# Reshaping a nanobody interface with a Clostridium PRD protein

The starting design is a nanobody modelled against a largely helical surface of a PRD domain-containing protein from Clostridium.

Target: MNLMTRLVILKDAGQIDQNIHGDIIKIIDMFDEKYNIKLTEENASMLITHLAISFKRIKIGETVNPIEEIMYEEIRADKNYKKAEAIFKDIEVTIGKSINDNEKGFIIMHLCSLLHNEDTDKNTDENIIKDV

Starting nanobody: EVQLLESGGGEVQPGGSLRLSCAASGFTFSDGDMHWYRQAPGKQREWVSTIMGGGLALYASSVKGRFTISRDNAKNTLYLQMSSLRAEDTAVYYCAKTKGSSGFSSESLYWGQGTLVTVKP

Predicted starting complex, target first:
């Protein structure tokens, strides 16, 4: 399965509409164009699914409880937090919509997870090993 | 159906180690965010650790550096390696799985039955 097939399945199941589908495609393109990250089923199935469901919740006015503050403090301390926050802002720009704070925490957590996976070009990234 | 079965609990001295396991079935294990929570007597259930589908691990500050969450996708098993255990770690430990792709609002989790960890004073 690829990400495009995943989005079609979500749309056919009534989880997203055509507008949300188009917004997700724009986000996928933005990751490639701006961040040189090609989103695939392997690296982004969870992020893409979460974005799709979050956008549906926002569209229908459904709310979620915010991420627990103790958990979000750990996300803020993650080495990828600043980049994830920048990507989140670019997601909002890409879709032309503000995303509420309750959804923001969950989206940033998934962005940190994506970025963690992209940092696998070395065996272990437990501390910086300076090679330059 | 989603099934989560914890094991590995028991009694241990302060400073000791235990490894908890959570055998999971009824979903694609590698796709899900998995969690450990705990509930001490008379207290609310509290978050301990999360491992995300991409491998990112997060820890509550009270256990950071002492606990390690991991997963074995081939065995559909979530682990919590606990070391340097303290009396304050005495609790029932629960494995949890996000019900859908919506993150872990409290109503969006499947729960295991729990496994008791007792750290003797």
């Amino acid at each position: 399965m690829n990400l495009m097939t995943r989005l079609v399945i979500l749309k056919d199941a009534g989880q997203i509409d055509q507008n949300i589908h188009g917004d997700i495609i724009k986000i996928i393109d933005m990751f490639d164009e701006k961040y040189n990250i090609k989103l695939t089923e392997e690296n982004a199935s969870m992020l893409i699914t979460h974005l799709a469901i979050s956008f549906k919740r926002i569209k229908i006015g459904e709310t979620v409880n915010p991420i627990e503050e103790i958990m979000y403090e750990e996300i803020r301390a993650d080495k990828n937090y600043k980049k994830a926050e920048a990507i989140f802002k670019d997601i909002e720009v890409t879709i032309g919509k503000s995303i509420n704070d309750n959804e923001k925490g969950f989206i940033i957590m998934h962005l940190c997870s994506l970025l963690h996976n992209e940092d696998t070009d070395k065996n272990t990234d437990e501390n910086i090993i300076k090679d330059v | 159906e989603v099934q989560l079965l914890e094991s590995g609990g028991g009694e241990v001295q302060p400073g000791g180690s235990l490894r908890l396991s959570c055998a999971a079935s009824g979903f694609t294990f590698s796709d899900g965010d998995m969690h450990w929570y705990r509930q001490a007597p008379g207290k609310q259930r509290e978050w301990v650790s999360t491992i995300m589908g991409g491998g990112l691990a997060l820890y509550a500050s009270s256990v950071k550096g002492r606990f390690t969450i991991s997963r074995d996708n081939a065995k559909n098993t979530l682990y919590l390696q606990m070391s340097s255990l303290r009396a304050e770690d005495t609790a029932v430990y629960y494995c949890a799985k996000t019900k859908g792709s919506s993150g872990f609002s409290s109503e969006s989790l499947y729960w295991g039955q729990g496994t008791l960890v007792t750290v003797k004073p």

Numbering runs sequentially along each chain, without an antibody scheme. In the binder's CDR2, Met52, Leu56 and Leu58 rest against the target, while Phe104 of CDR3 meets target Met71, Phe106 and Met109. From the framework, Trp47 covers target Ile70, Met71 and Glu74, and Lys64 forms a salt bridge with that glutamate.

Every structure and effect on binding here comes from computation, not experiment. Each mutant is built on and compared with the incumbent, the best design so far.

## Met52→Trp

Binder Met52 lies against target Met109, His110 and Ser113. The change to tryptophan is predicted to hurt binding. No reliable pose emerges, perhaps because a rigid double ring cannot fit where the flexible methionine does.

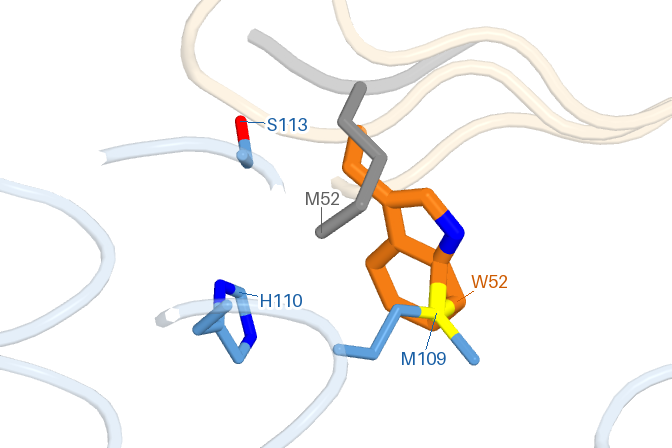
Met52→Trp beside target Met109, His110 and Ser113, with the old side chain gray, the new one orange and target residues blue. Only one of the repeated predictions is pictured each time, with dashes for its possible hydrogen bonds; only those that persist from model to model count as bonds in the text.

## Gly54→Asn

Gly54, in the binder's CDR2, grazes target Ser113, His116 and Asn117. For asparagine here, the model expects binding to fall. The mutant cannot be placed with confidence, leaving no contacts to explain the loss.

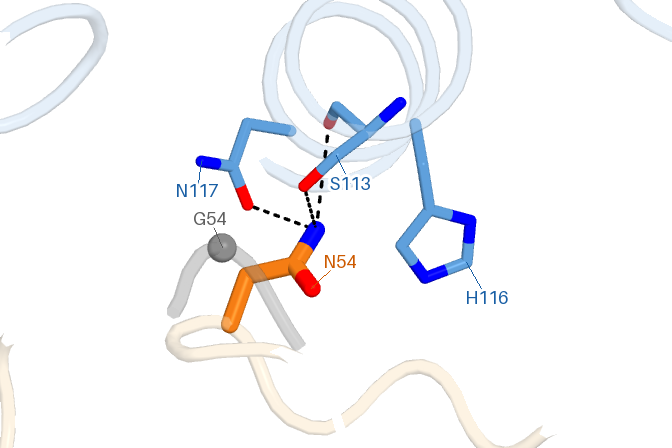
Gly54→Asn with target Ser113, His116 and Asn117.

## Gly54→Lys

The same lightly touching glycine becomes lysine. In the modelled complex, this swap is affinity-neutral. Lys54 hydrogen-bonds to the backbone of target Glu42 and leans on Asn117, but binder Leu58 loses target Ile75. Gain and loss may cancel, and the starting design remains the incumbent.

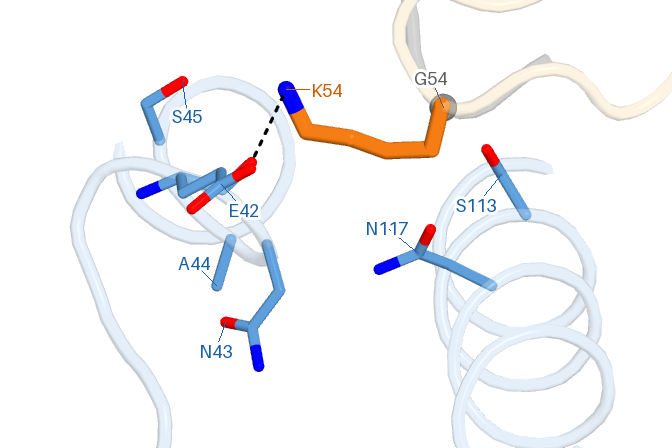
Gly54→Lys with target Glu42 through Ser45, Ser113 and Asn117.

## Leu56→Gln + Phe104→Tyr

Binder Leu56 contacts target Cys112, Ser113 and His116, while binder Phe104 sits against Met71, Phe106 and Met109. The double change hurts predicted binding and leaves the pose uncertain. Both swaps add polarity where nonpolar side chains were packed, and either could be responsible.

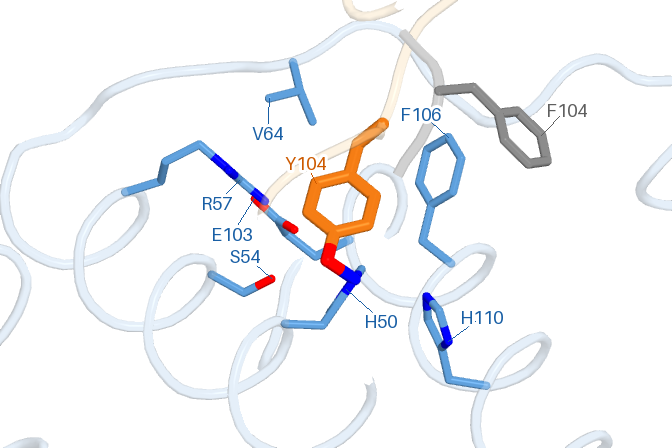
Phe104→Tyr with target residues including His50, Phe106 and His110.

## Leu58→Phe

Binder Leu58 rests on target Ile75. For phenylalanine, the model expects binding to rise, and this mutant becomes the incumbent. The ring keeps target Ile75 and adds Glu74 and Asp78, probably because its broad face covers more surface than leucine can.

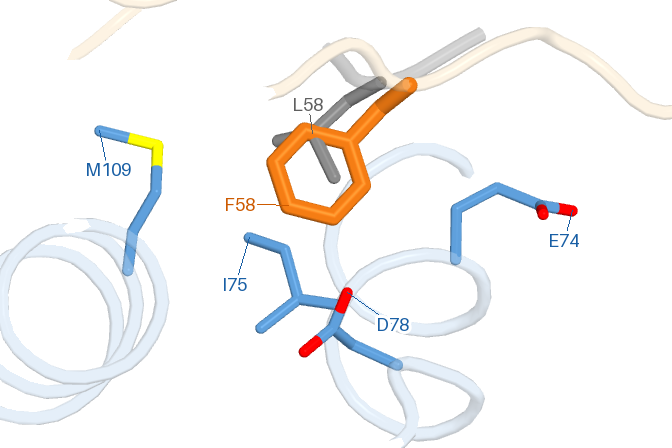
Leu58→Phe with target Glu74, Ile75, Asp78 and Met109.

## Gly53→Tyr

Gly53, in the binder's CDR2, has no consistent contact with the target. The tyrosine variant is computed to be affinity-neutral and is not kept. Its ring reaches target Met46, but that extra packing apparently adds little.

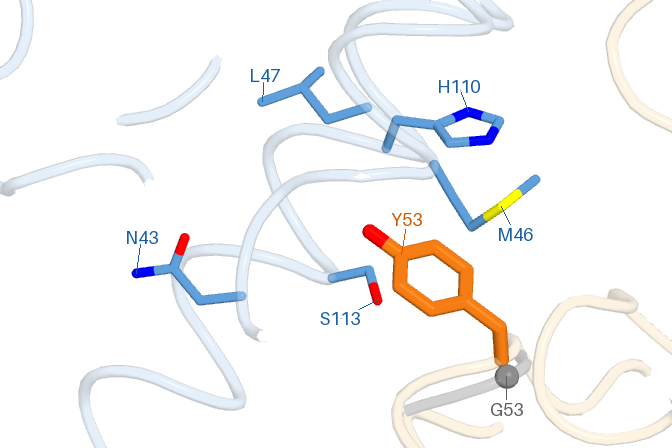
Gly53→Tyr with target Asn43, Met46, Leu47, His110 and Ser113.

## Leu56→Ile

In the incumbent, Leu56 lies against target Cys112 and His116. The change to isoleucine is predicted to hurt binding severely, with no dependable pose. Since the two residues are isomers, shape is the likely cause: isoleucine branches next to the backbone and may crowd the loop.

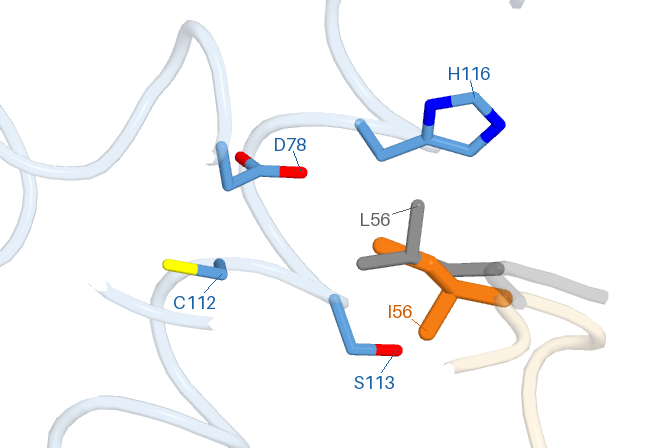
Leu56→Ile with target Asp78, Cys112, Ser113 and His116.

## Leu56→His

Histidine now replaces the leucine that meets target Cys112 and His116. The model expects binding to hold, and leucine stays. The pose shifts: His56 hydrogen-bonds to target Asp78 and touches Ser113 and His116, while binder Phe58 gains target Met109. These contacts may compensate for leaving Cys112.

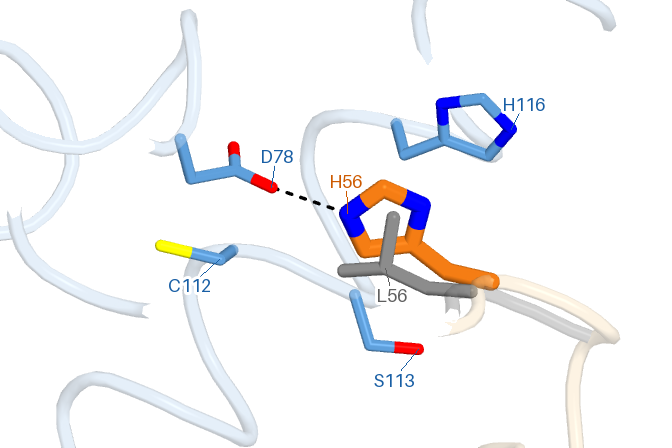
Leu56→His with target Asp78, Cys112, Ser113 and His116.

## Ser101→Lys

Ser101, in the binder's CDR3, makes a backbone hydrogen bond to target His50. In the modelled complex, the lysine variant is affinity-reducing. Lys101 finds no steady partner, suggesting that its long, charged side chain displaces this part of the loop.

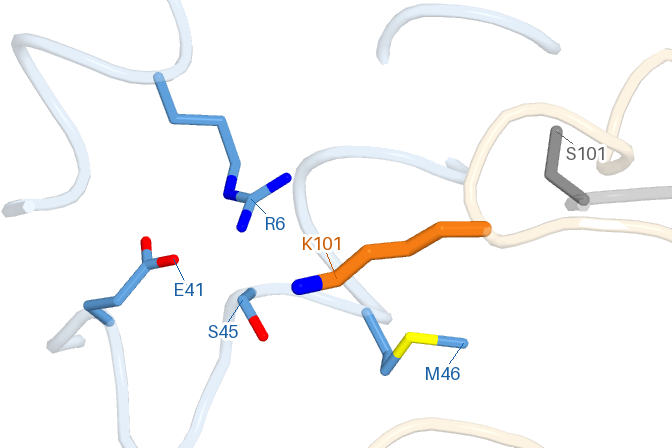
Ser101→Lys, with the old binder overlaid on the new pose, near target Arg6, Glu41, Ser45 and Met46.

## Met52→His + Ser101→Glu

Binder Met52 touches target Met109, His110 and Ser113, and the backbone of binder Ser101 bonds to target His50. Together, the changes greatly hurt predicted binding. No trustworthy pose results. Lost methionine packing or a new charge in CDR3 could each contribute.

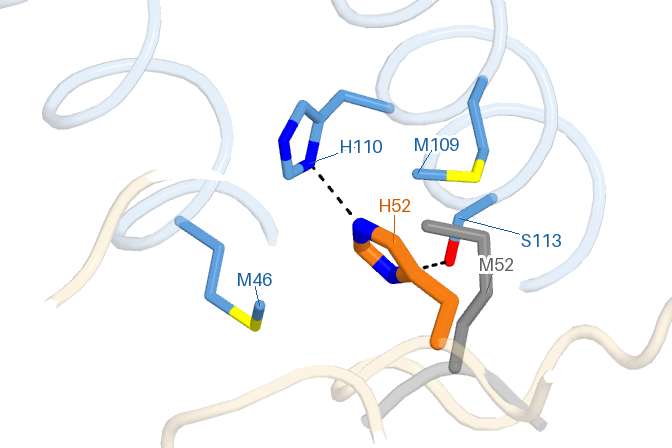
Met52→His with target Met46, Met109, His110 and Ser113.

## Phe58→Leu + Ser101→Asn

Binder Phe58 spans target Glu74, Ile75 and Asp78, while binder Ser101 holds target His50. For this pair, the model expects binding to fall. Leu58 loses Asp78, and Asn101 rests on target Thr49 instead of bonding to His50. Binder Asp31 gains target Met46 and the backbone of binder Gly54 bonds to target Ser113, apparently without compensating. Removing the ring plausibly contributes, given its earlier benefit.

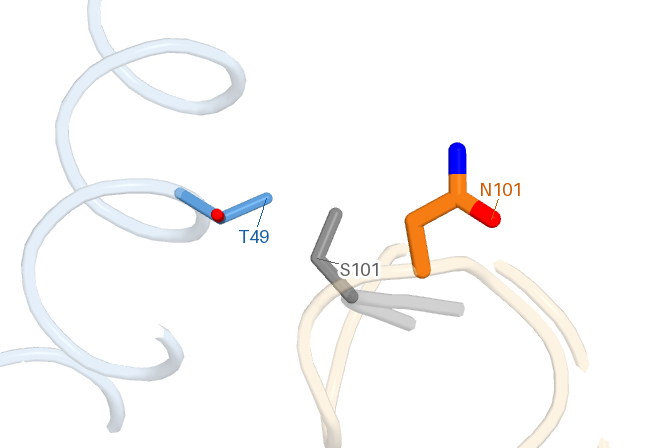
Ser101→Asn, with the old binder overlaid on the new pose, beside target Thr49.

## Ser101→Gly + Ser108→Asp

Of these two CDR3 serines, Ser101 bonds to target His50 and Ser108 has no regular partner. The variant is computed to be strongly affinity-enhancing and becomes the incumbent. The Gly101 backbone now hydrogen-bonds to target Arg57, while Asp108 still makes no lasting contact. The gain comes despite binder Asp31 approaching the like-charged target Glu41. Glycine may let the loop settle differently, but neither swap can be credited alone.

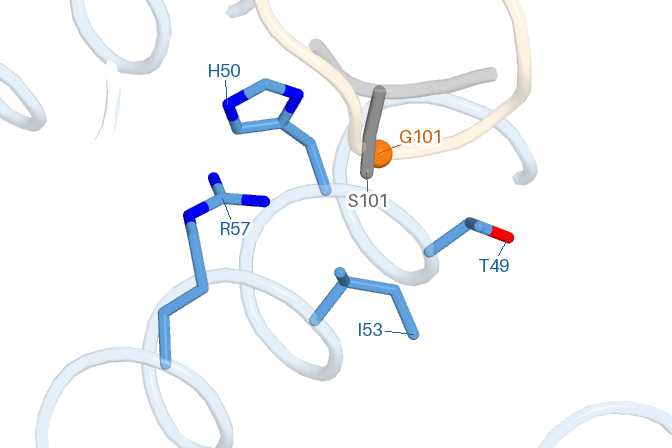
Ser101→Gly with target Thr49, His50, Ile53 and Arg57.

## Thr50→Glu

Thr50, in the binder's CDR2, just brushes target Met71. The change to glutamate is predicted to hurt binding sharply. The pose is unresolved, but a longer, charged side chain beside a hydrophobic patch would probably be costly to bury.

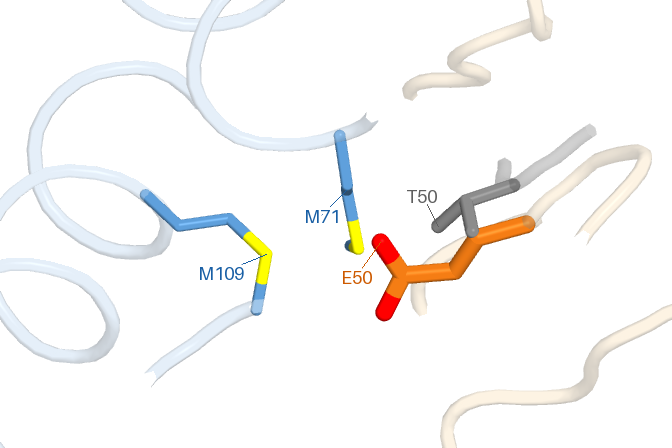
Thr50→Glu with target Met71 and Met109.

## Gly55→Leu + Phe58→Ile

In CDR2, Gly55 has no persistent contact, while Phe58 covers target Glu74, Ile75 and Asp78. For these swaps, the model expects binding to hold, so the incumbent stands. Leu55 skims target Ser113 and His116, and Ile58 meets target Met71, Glu74 and Ile75. Binder Asp33 and the Gly54 backbone gain hydrogen bonds to target His110 and Ser113, respectively. Meanwhile, binder Trp47 loses target Glu74 and binder Met52 loses His110, in what seems an even trade.

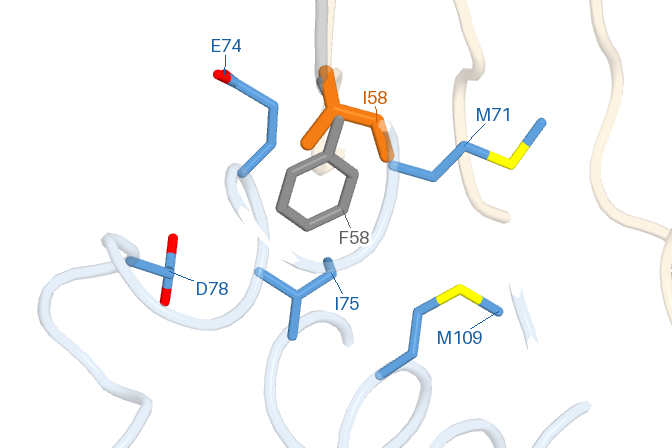
Phe58→Ile with target Met71, Glu74, Ile75, Asp78 and Met109.

## Leu56→Arg

Binder Leu56 currently contacts target Cys112, Ser113 and His116. In the modelled complex, the arginine variant is affinity-reducing. Arg56 gives up Cys112 but forms a salt bridge with target Asp78. Binder Thr50 and Phe58 gain target Met109, binder Ser105 gains target Asn65, and binder Asp31 leaves target Glu41. These mostly favorable-looking changes do not explain the decline.

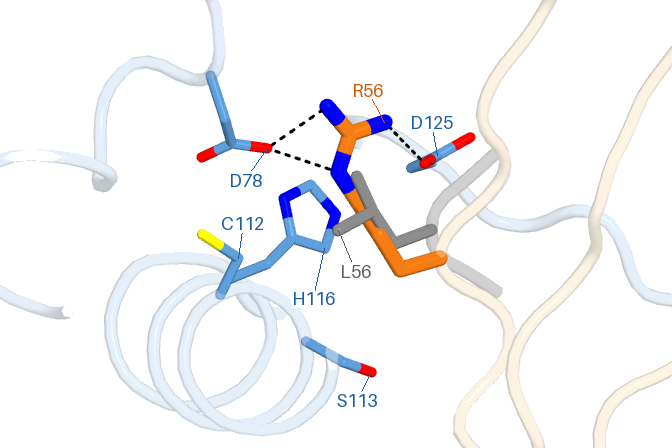
Leu56→Arg with target Asp78, Cys112, Ser113, His116 and Asp125.

## Asp33→Ile

Asp33, in the binder's CDR1, lightly touches target Met109 and His110. The change to isoleucine helps predicted binding and is carried forward. Ile33 only grazes His110, so direct packing explains little. Binder Asp31 no longer sits close to target Glu41, and reduced repulsion may help, as may removing a charge near Met109.

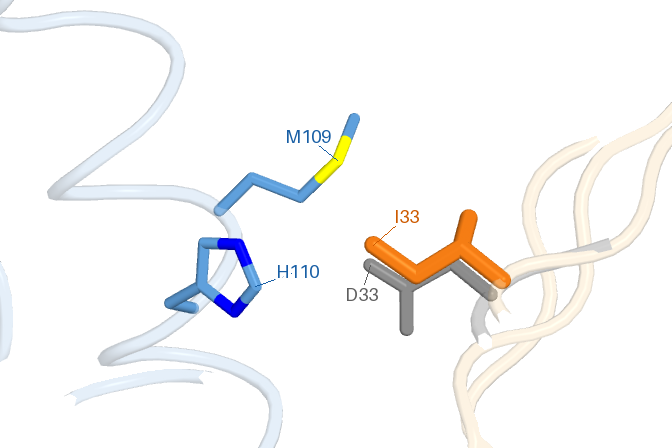
Asp33→Ile with target Met109 and His110.

## Phe58→Asn

Binder Phe58 now rests on target Glu74 and Ile75. For asparagine, the model expects binding to fall steeply. Asn58 retains only Glu74, probably because it is too small and polar to cover the hydrophobic Ile75.

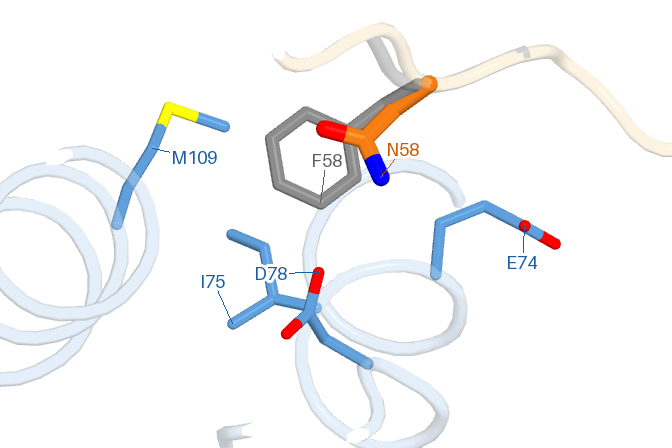
Phe58→Asn with target Glu74, Ile75, Asp78 and Met109.

## The resulting design and what the target favors

The best design carries Asp33→Ile + Leu58→Phe + Ser101→Gly + Ser108→Asp. It is predicted to bind far better than the start, with a confidently modelled interface.

Final nanobody: EVQLLESGGGEVQPGGSLRLSCAASGFTFSDGIMHWYRQAPGKQREWVSTIMGGGLAFYASSVKGRFTISRDNAKNTLYLQMSSLRAEDTAVYYCAKTKGGSGFSSEDLYWGQGTLVTVKP

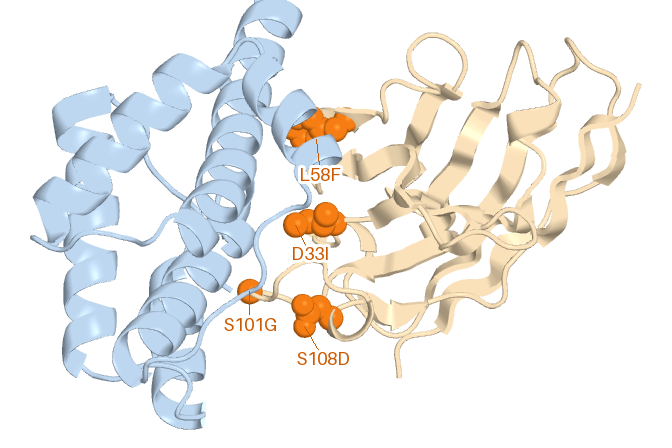
The final complex, with the target pale blue, the binder pale orange and side chains that differ from the start as orange spheres.

The predictions favor a hydrophobic core: binder Trp47 on target Ile70 and Met71, binder Met52 on target Met109 and His110, and binder Phe104 on target Met71, Phe106 and Met109. Binder position 58 does best with a large nonpolar side chain over target Ile75, particularly phenylalanine. Position 56 suits leucine against target Cys112 and His116, and tolerates histidine.

Polar links surround this core, from binder Lys64 to target Glu74, binder Ser105 to target Asn65, and the binder's Gly101 backbone to target Arg57. The predictions favor Gly101 together with Asp108, and isoleucine over aspartate at binder position 33.

In the binder, they disfavor glutamate at 50, tryptophan at 52, asparagine at 54 or 58, isoleucine or arginine at 56, and lysine at 101. An added contact, even a salt bridge, does not by itself improve predicted binding.